Side-chain changes in an antibody Fv directed at a UPF0033 domain

The target, a UPF0033 domain-containing protein from Bacillota: MAVVDLDTLGLTCPFPLIKVQKKMAELSAGDVLRVETDCISATENIPNWAQKMQYPCQVKKIGSGRWEITVTKK

The starting antibody Fv: VH: QVQLQESGPGLVKPSETLSLTCTVSGFSISDLRLHWVRQAPGKGLEWLGVIYAGGKTHYNTPFTSRLTISVDTSKNQFSLKLSSVTAADTAVYYCARSVSSALGHWGQGTLVTVSS VL: EIVLTQSPDFQSVTPKEKVTITCRASQSVESALHWYQQKPDQSPKLLIKHADELQSGIPSRFSGSGSGTDFTLTINSLEAEDAATYYCQQSDFNPDTFGQGTKLEIK

Predicted complex (target, then binder):
Amino acid sequence: MAVVDLDTLGLTCPFPLIKVQKKMAELSAGDVLRVETDCISATENIPNWAQKMQYPCQVKKIGSGRWEITVTKK
Amino acid sequence: QVQLQESGPGLVKPSETLSLTCTVSGFSISDLRLHWVRQAPGKGLEWLGVIYAGGKTHYNTPFTSRLTISVDTSKNQFSLKLSSVTAADTAVYYCARSVSSALGHWGQGTLVTVSS
Amino acid sequence: EIVLTQSPDFQSVTPKEKVTITCRASQSVESALHWYQQKPDQSPKLLIKHADELQSGIPSRFSGSGSGTDFTLTINSLEAEDAATYYCQQSDFNPDTFGQGTKLEIK
């Protein structure tokens, strides 16, 4: 199991989700992708996508206009 | 894992440009958010600026006219240039990588002395 | 610019005692407050991020708490190797800022 960090700050939607999808395709089952974003729409879009993929996902606010989203590949 | 190493001249003359390079290993620099932080001898930490994965930069206010942070992805390096230096710019300079906005990986630091 | 004020500036402490260091921000930084340890001639080391998240490899005697403007770093049973200077740092507002540091020495 590896934890992989992905920085999406400054990217406008839908690019945070696109980067997450691309990076997740490179991961193995059990790996965790840890995403930082300043795009509030990503806090809905990434979890929605993760739910469709049946990947566990959590959103944590880590500052003003900043979120950490964790997605576990299954 | 991510490792960072600062390099550059240890001595710079007043009014000249201080130029440092941070070499990154273990990760592609294009995926990292990278910072420069300095520490004058016997003093605290001073944040200088950041470059985001997309190339956007932000500089600490006193440095906006003198500081340039840039990347060279072909060498997996990022750099600091600080123009018009004075003795007040004498410090240990650190490069660092942030994860979730916290500075989790630091270089060893390099002392730069500004002296005639 | 957000000013972070640490207390105390310096403390001489006995091993096994509980040590508390505070960091007070001039305005709310929510939970975007991080703690670093720096030993002489070494780079800073991240101890705690986001006020209370202990980093991997950091001893469990270290803990953090707080939100908004008032934050605390606690060392619950001081070890000799904990003698260092400690810094808080906020990342909620540009520019990032550091507290002035708290130096701990062993009696």

All structures and binding outcomes here are computational predictions, and none comes from an assay. Residues are numbered sequentially along each chain. Antibody residues carry the prefix VH or VL, and residues without one belong to the target.

The site is largely a surface of strands, where acidic D5, D7, E36 and E68 lie among basic R34, K60, K61 and R66, with L9 and I62 offering nonpolar surface. VH faces the acidic residues and L9, while VL covers the stretch from K60 to S64. Each step mutates the baseline, meaning the best design so far, and is judged against it.

1. Carrying VL S31Q, the Fv is predicted to bind like the baseline. This CDR-L1 serine grazes K61 and I62, and glutamine grazes I62 and G63 instead. The longer amide finds no steady hydrogen-bond partner, and serine stays.

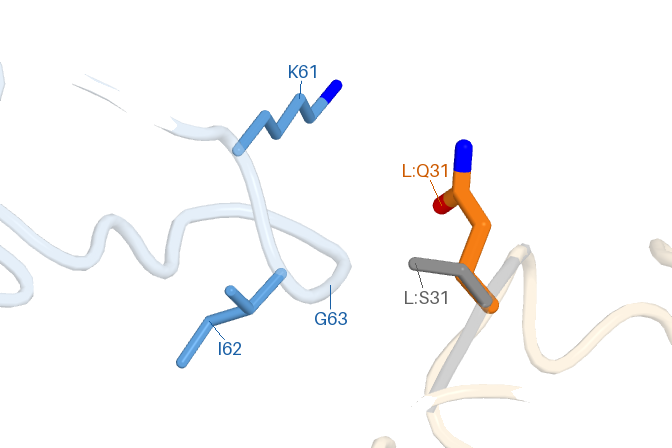
VL S31Q beside target K61, I62 and G63, with the old side chain in gray, the new one in orange and target residues in blue. Dashes in these pictures mark polar contacts in a single prediction; the discussion ignores those that don't recur across predictions.

2. The Fv bearing VH R33F/VL D92H is expected to stick to the target less well than the baseline. VH R33, in CDR-H1, forms salt bridges with D7 and E36, while VL D92, in CDR-L3, hydrogen-bonds to S64. The variant cannot be placed reliably on the target. Both mutations alter polar contacts, and this step cannot divide the loss between them.

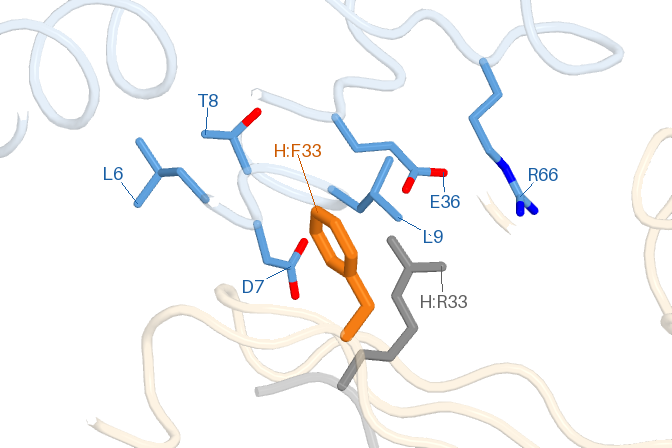
VH R33F with target L6, D7, T8, L9, E36 and R66.

3. The VL K49H variant probably binds less strongly, according to the prediction. This framework lysine sits near R34, so removing its positive charge might seem to relieve a repulsion. Yet histidine yields no dependable model of the complex, and the contacts do not explain the preference for lysine.

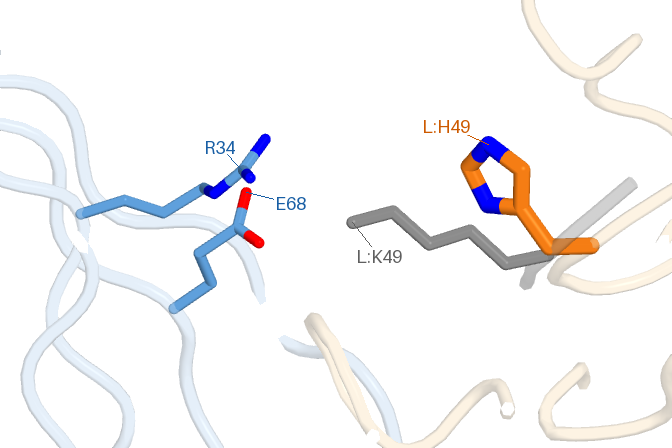
VL K49H with target R34 and E68.

4. Carrying VH R97D/VL D92A, the Fv is computed to bind worse than the baseline. VH R97, in CDR-H3, lightly touches D5, where aspartate would bring like charges together. Alanine at VL 92 lacks the carboxylate available for hydrogen bonding to S64. Either change could be responsible, but the variant's placement is too uncertain to inspect.

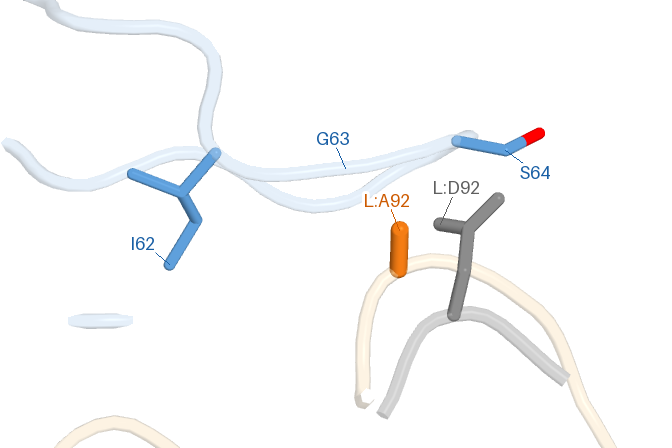
VL D92A with target I62, G63 and S64.

5. The Fv bearing VL E30R is predicted to hold the target less well than the baseline. The CDR-L1 glutamate makes a salt bridge with K61 and a hydrogen bond with S64. No convincing bound arrangement emerges with arginine, plausibly because it turns the attraction to K61 into a repulsion.

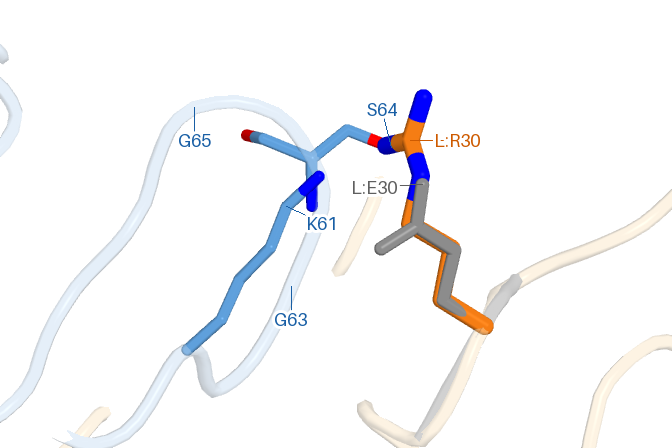
VL E30R, laid onto the earlier design's pose, with target K61, G63, S64 and G65.

6. The VL F93Y variant is expected to bind about as strongly as the baseline. Either ring at this CDR-L3 position only brushes S64, so the added hydroxyl appears to contribute little. A hydrogen bond from the VH S100 backbone to E36 disappears without evident cost, and phenylalanine is retained.

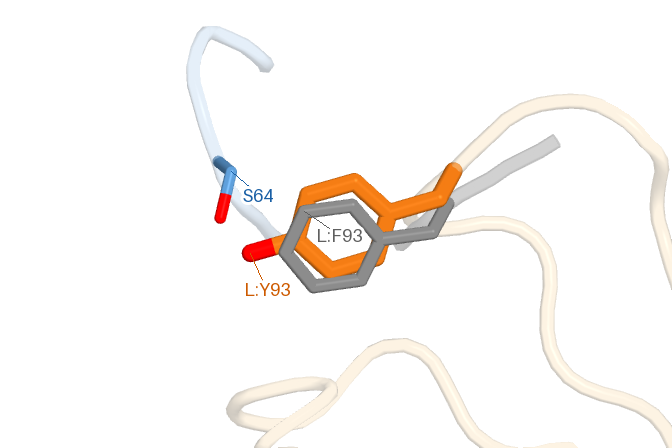
VL F93Y beside target S64.

7. Carrying VH R33H, the Fv binds worse than the baseline in the prediction. Arginine lies against D7 and L9 while pairing its charge with D7 and E36. Histidine, which gives no reliable complex, is shorter and mostly neutral, so it presumably cannot bridge those carboxylates.

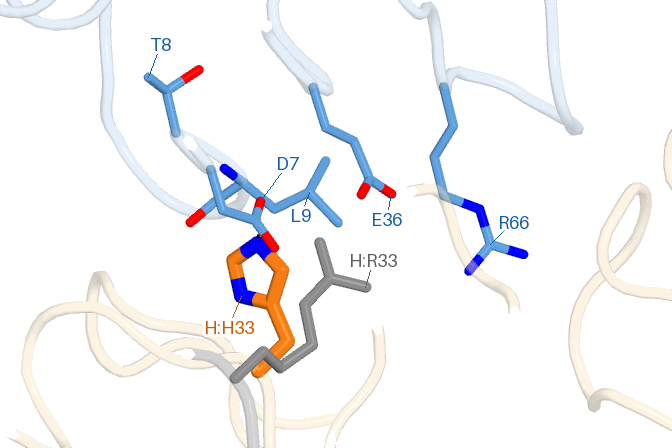
VH R33H with target D7, T8, L9, E36 and R66.

8. The Fv bearing VH S101K/VL F93L is modelled as sticking less well than the baseline. VH S101, in CDR-H3, hydrogen-bonds to E36 and R66, whereas VL F93 hardly reaches S64. The new contacts cannot be assigned with confidence. A long, positive lysine beside R66 is a reasonable suspect, although its effect is not isolated.

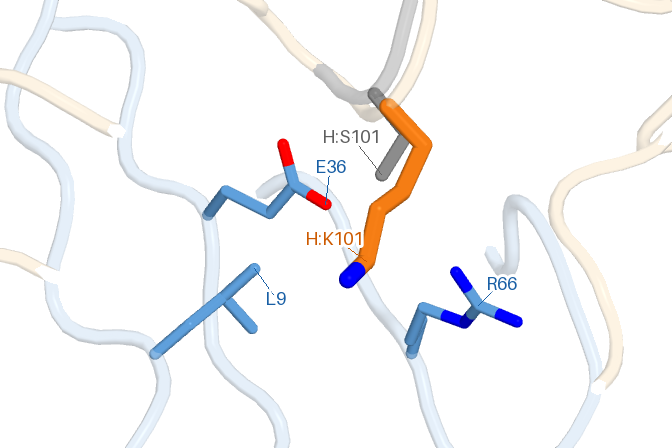
VH S101K with target L9, E36 and R66.

9. The VL F93R variant is predicted to bind about as strongly as the baseline. Arginine gives up even the faint contact with S64 and is not kept. Since phenylalanine, tyrosine and arginine fare alike, this position seems peripheral to the interface.

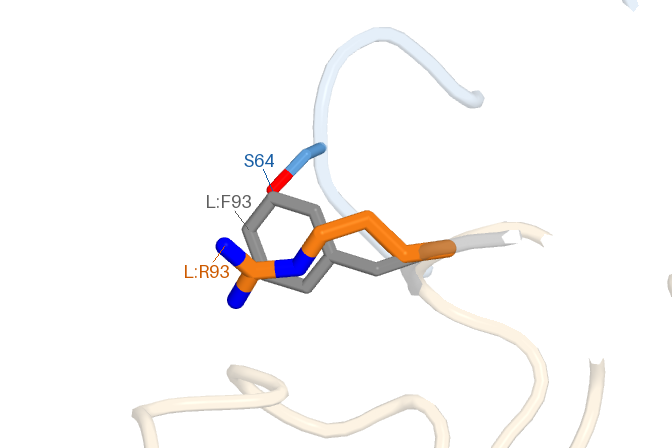
VL F93R with target S64.

10. Carrying VH A53V, the Fv is predicted to bind better than the baseline. The CDR-H2 alanine scarcely reaches D7, whereas valine packs against it. Its branched side chain probably fills spare room beside a residue already held by VH R33. The variant becomes the baseline.

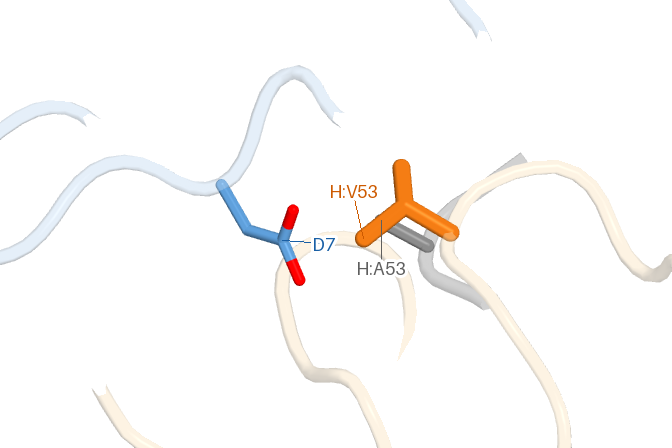
VH A53V beside target D7.

11. The Fv bearing VH V99I is expected to stick about as well as the baseline. Valine in CDR-H3 rests against D5, while isoleucine makes only glancing contact with D5 and R34. The extra carbon brings no closer fit, so valine stays.

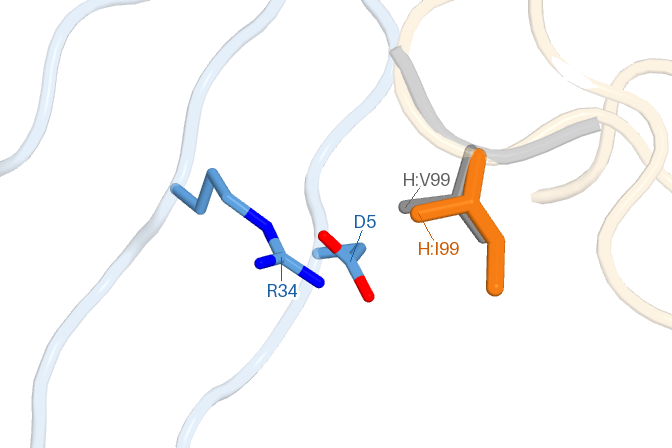
VH V99I with target D5 and R34.

12. The VH L32S variant is computed to bind far more strongly. Leucine at this CDR-H1 position has no lasting target contact, and serine merely grazes D7. The larger changes are next door: the VH S30 backbone now hydrogen-bonds to K19, and VH D31 packs against L6 and forms a backbone-to-backbone hydrogen bond with D7. The small side chain likely lets the loop settle against the target. Although the VH S100 backbone loses its bond to E36, the mutation joins VH A53V in the baseline.

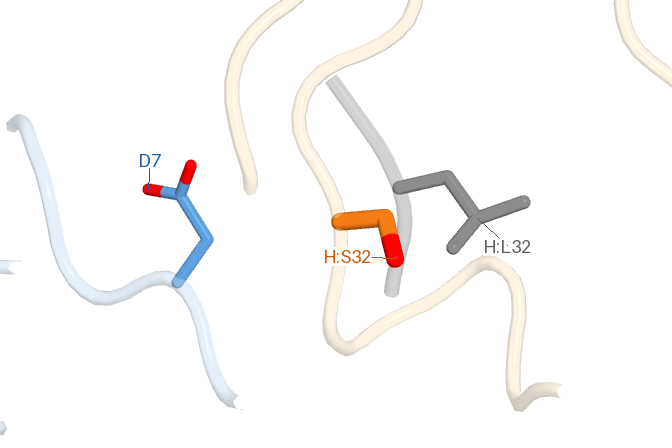
VH L32S beside target D7.

13. Carrying VL H50Y, the Fv is predicted to bind far worse than the baseline. Both rings pack against I62 from CDR-L2, but with tyrosine, VL E30 loses its salt bridge to K61 and VL D92 its packing against S64. Meanwhile VH V53 gains contact with K19, and the VH S100 backbone regains its bond to E36. The larger ring may shift the whole Fv at the expense of the VL contacts.

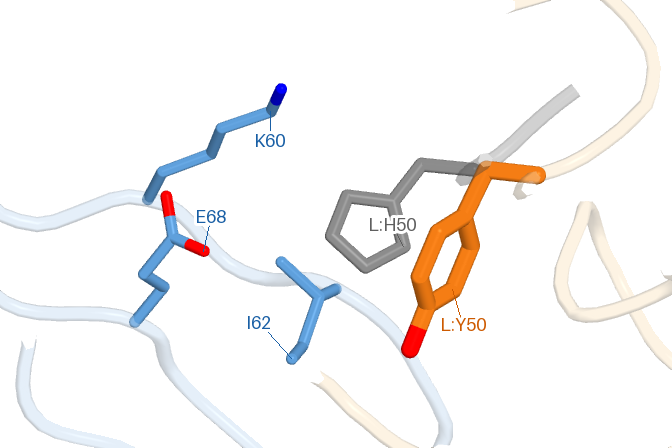
VL H50Y with target K60, I62 and E68.

14. The Fv bearing VH K56N is modelled as holding the target about as well as the baseline. Neither residue at this CDR-H2 position makes a persistent target contact, which fits the indifference to losing a charge. Lysine remains.

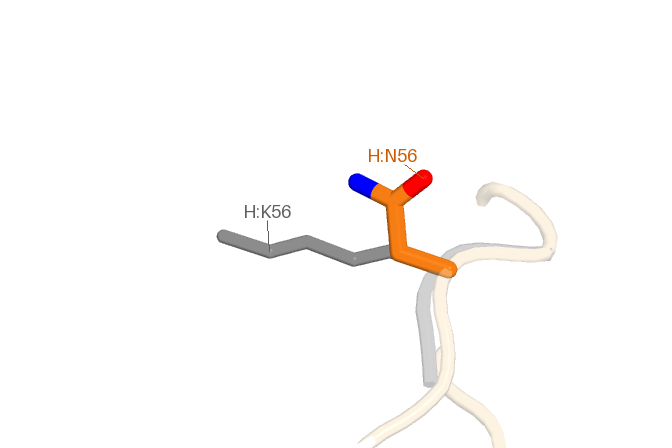
VH K56N, with no target residue close enough to be drawn.

15. The VH S32Y/VH S100R variant is expected to bind far less strongly. Tyrosine only brushes D5 and D7, and the contacts that VH S30 and VH D31 gained in step 12 vanish, again suggesting that bulk at VH 32 displaces the loop. In CDR-H3, arginine replaces serine's hydrogen bond to E68 with a salt bridge, packs against R34 and restores the backbone bond to E36. It also brings positive charge close to R34 and K60, so either mutation may contribute to the loss.

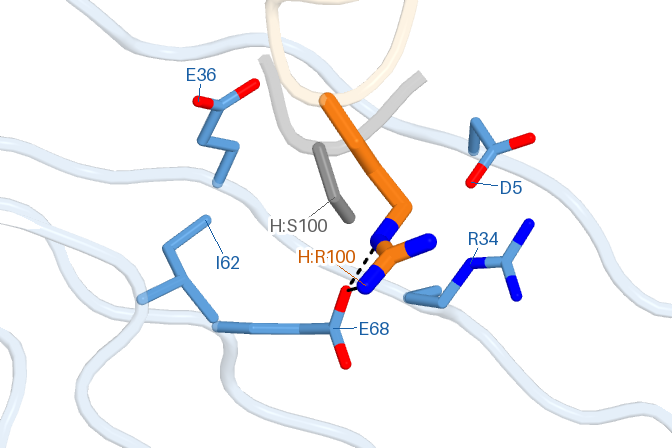
VH S100R with target D5, R34, E36, I62 and E68.

16. Carrying VL S91G, the Fv is computed to bind worse than the baseline. The CDR-L3 serine just touches R66, and glycine has no steady contact. VL D92 gains a salt bridge to R66 and the VH S100 backbone bonds to E36, but VH S101 loses its hydrogen bonds to E36 and VL E30 its bridge to K61. Glycine's flexibility may let the surrounding loops rearrange unfavorably.

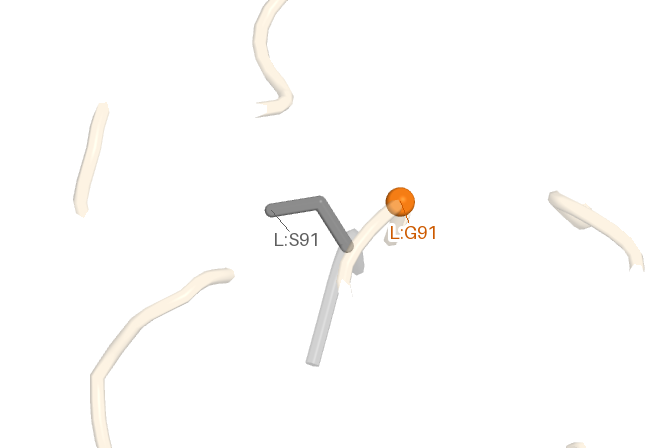
VL S91G, with no target residue near enough to be shown.

17. The Fv bearing VH R33F is predicted to stick far less well than the baseline. Phenylalanine could in principle pack against L9, but it cannot replace the salt bridges to D7 and E36, and no trustworthy complex results. Here the mutation acts alone, unlike in step 2. Together with step 7, this suggests that arginine's charge and reach outweigh any repulsion from nearby R66.

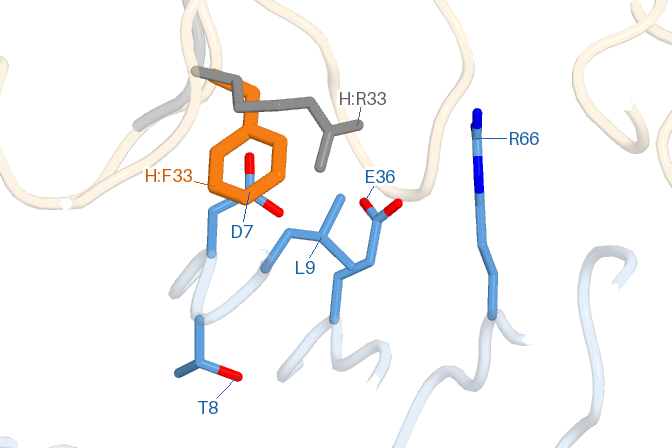
VH R33F with target D7, T8, L9, E36 and R66.

18. The VH G54N/VH S98T variant probably binds more strongly, by the prediction. In CDR-H2, glycine has no steady contact, whereas asparagine hydrogen-bonds to the backbone of G10, a role well suited to an amide. In CDR-H3, threonine trades serine's light touch on D7 for one on E36. VH V53 also gains packing against T8, while VH S101 loses its bond to R66. Both mutations are kept, and neither can be credited alone.

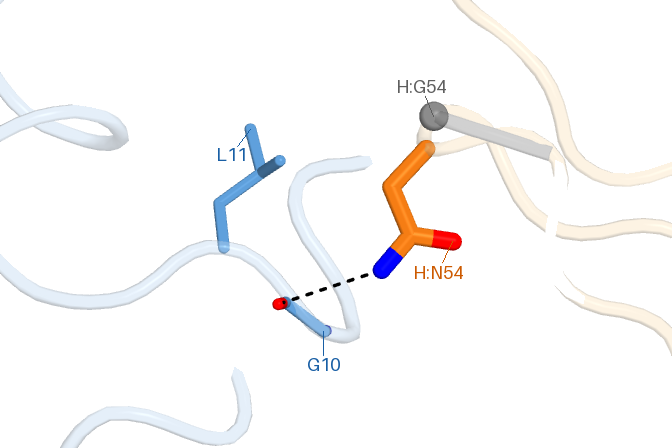
VH G54N beside target G10 and L11.

The best design overall carries VH L32S/A53V/G54N/S98T with VL unchanged, and it is predicted to bind far better than the starting Fv.

Its sequence: VH: QVQLQESGPGLVKPSETLSLTCTVSGFSISDSRLHWVRQAPGKGLEWLGVIYVNGKTHYNTPFTSRLTISVDTSKNQFSLKLSSVTAADTAVYYCARTVSSALGHWGQGTLVTVSS VL: EIVLTQSPDFQSVTPKEKVTITCRASQSVESALHWYQQKPDQSPKLLIKHADELQSGIPSRFSGSGSGTDFTLTINSLEAEDAATYYCQQSDFNPDTFGQGTKLEIK

In its confidently modelled interface, CDR-H1 reaches the target's helical residues K19 and K23, which form salt bridges with VH D31. VH V53 lies against D7, T8 and L11.

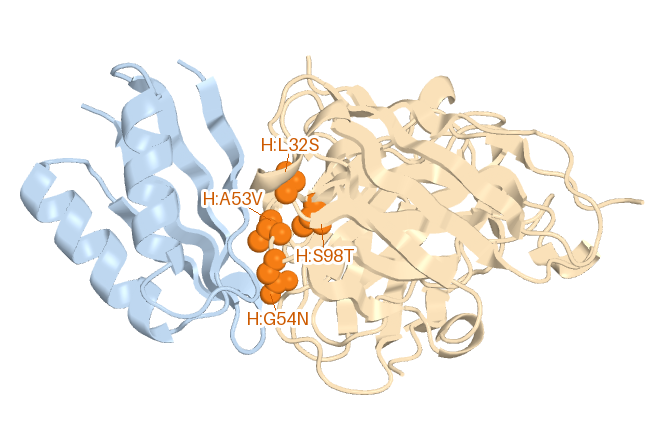
The whole final complex, with the target in pale blue, the Fv in pale orange and the side chains that differ from the start as orange spheres.

Against this target, the predictions favor arginine at VH 33 to pair with D7 and E36, next to a small residue at VH 32 that appears to let the CDR-H1 backbone meet the target. In CDR-H2 they favor valine at VH 53 for packing, and asparagine at VH 54 facing the G10 backbone, the latter tested only together with VH T98. Serines at VH 100 and 101 supply compact hydrogen-bond partners for E68 and E36. On the other side, the favored design keeps acidic VL E30 and VL E53 opposite K61 and K60, VL H50 against I62 and VL D92 at S64, along with VL K49 and VL S91.

The predictions disfavor replacing VH R33 with a ring, reversing the charge at VL 30, and placing histidine at VL 49, tyrosine at VL 50, glycine at VL 91 or a bulky residue at VH 32. Long basic residues at VH 100 and 101 are also suspect, though that evidence comes only from paired mutations. VL 31, VL 93, VH 56 and VH 99 tolerate the single substitutions tried, with no predicted gain.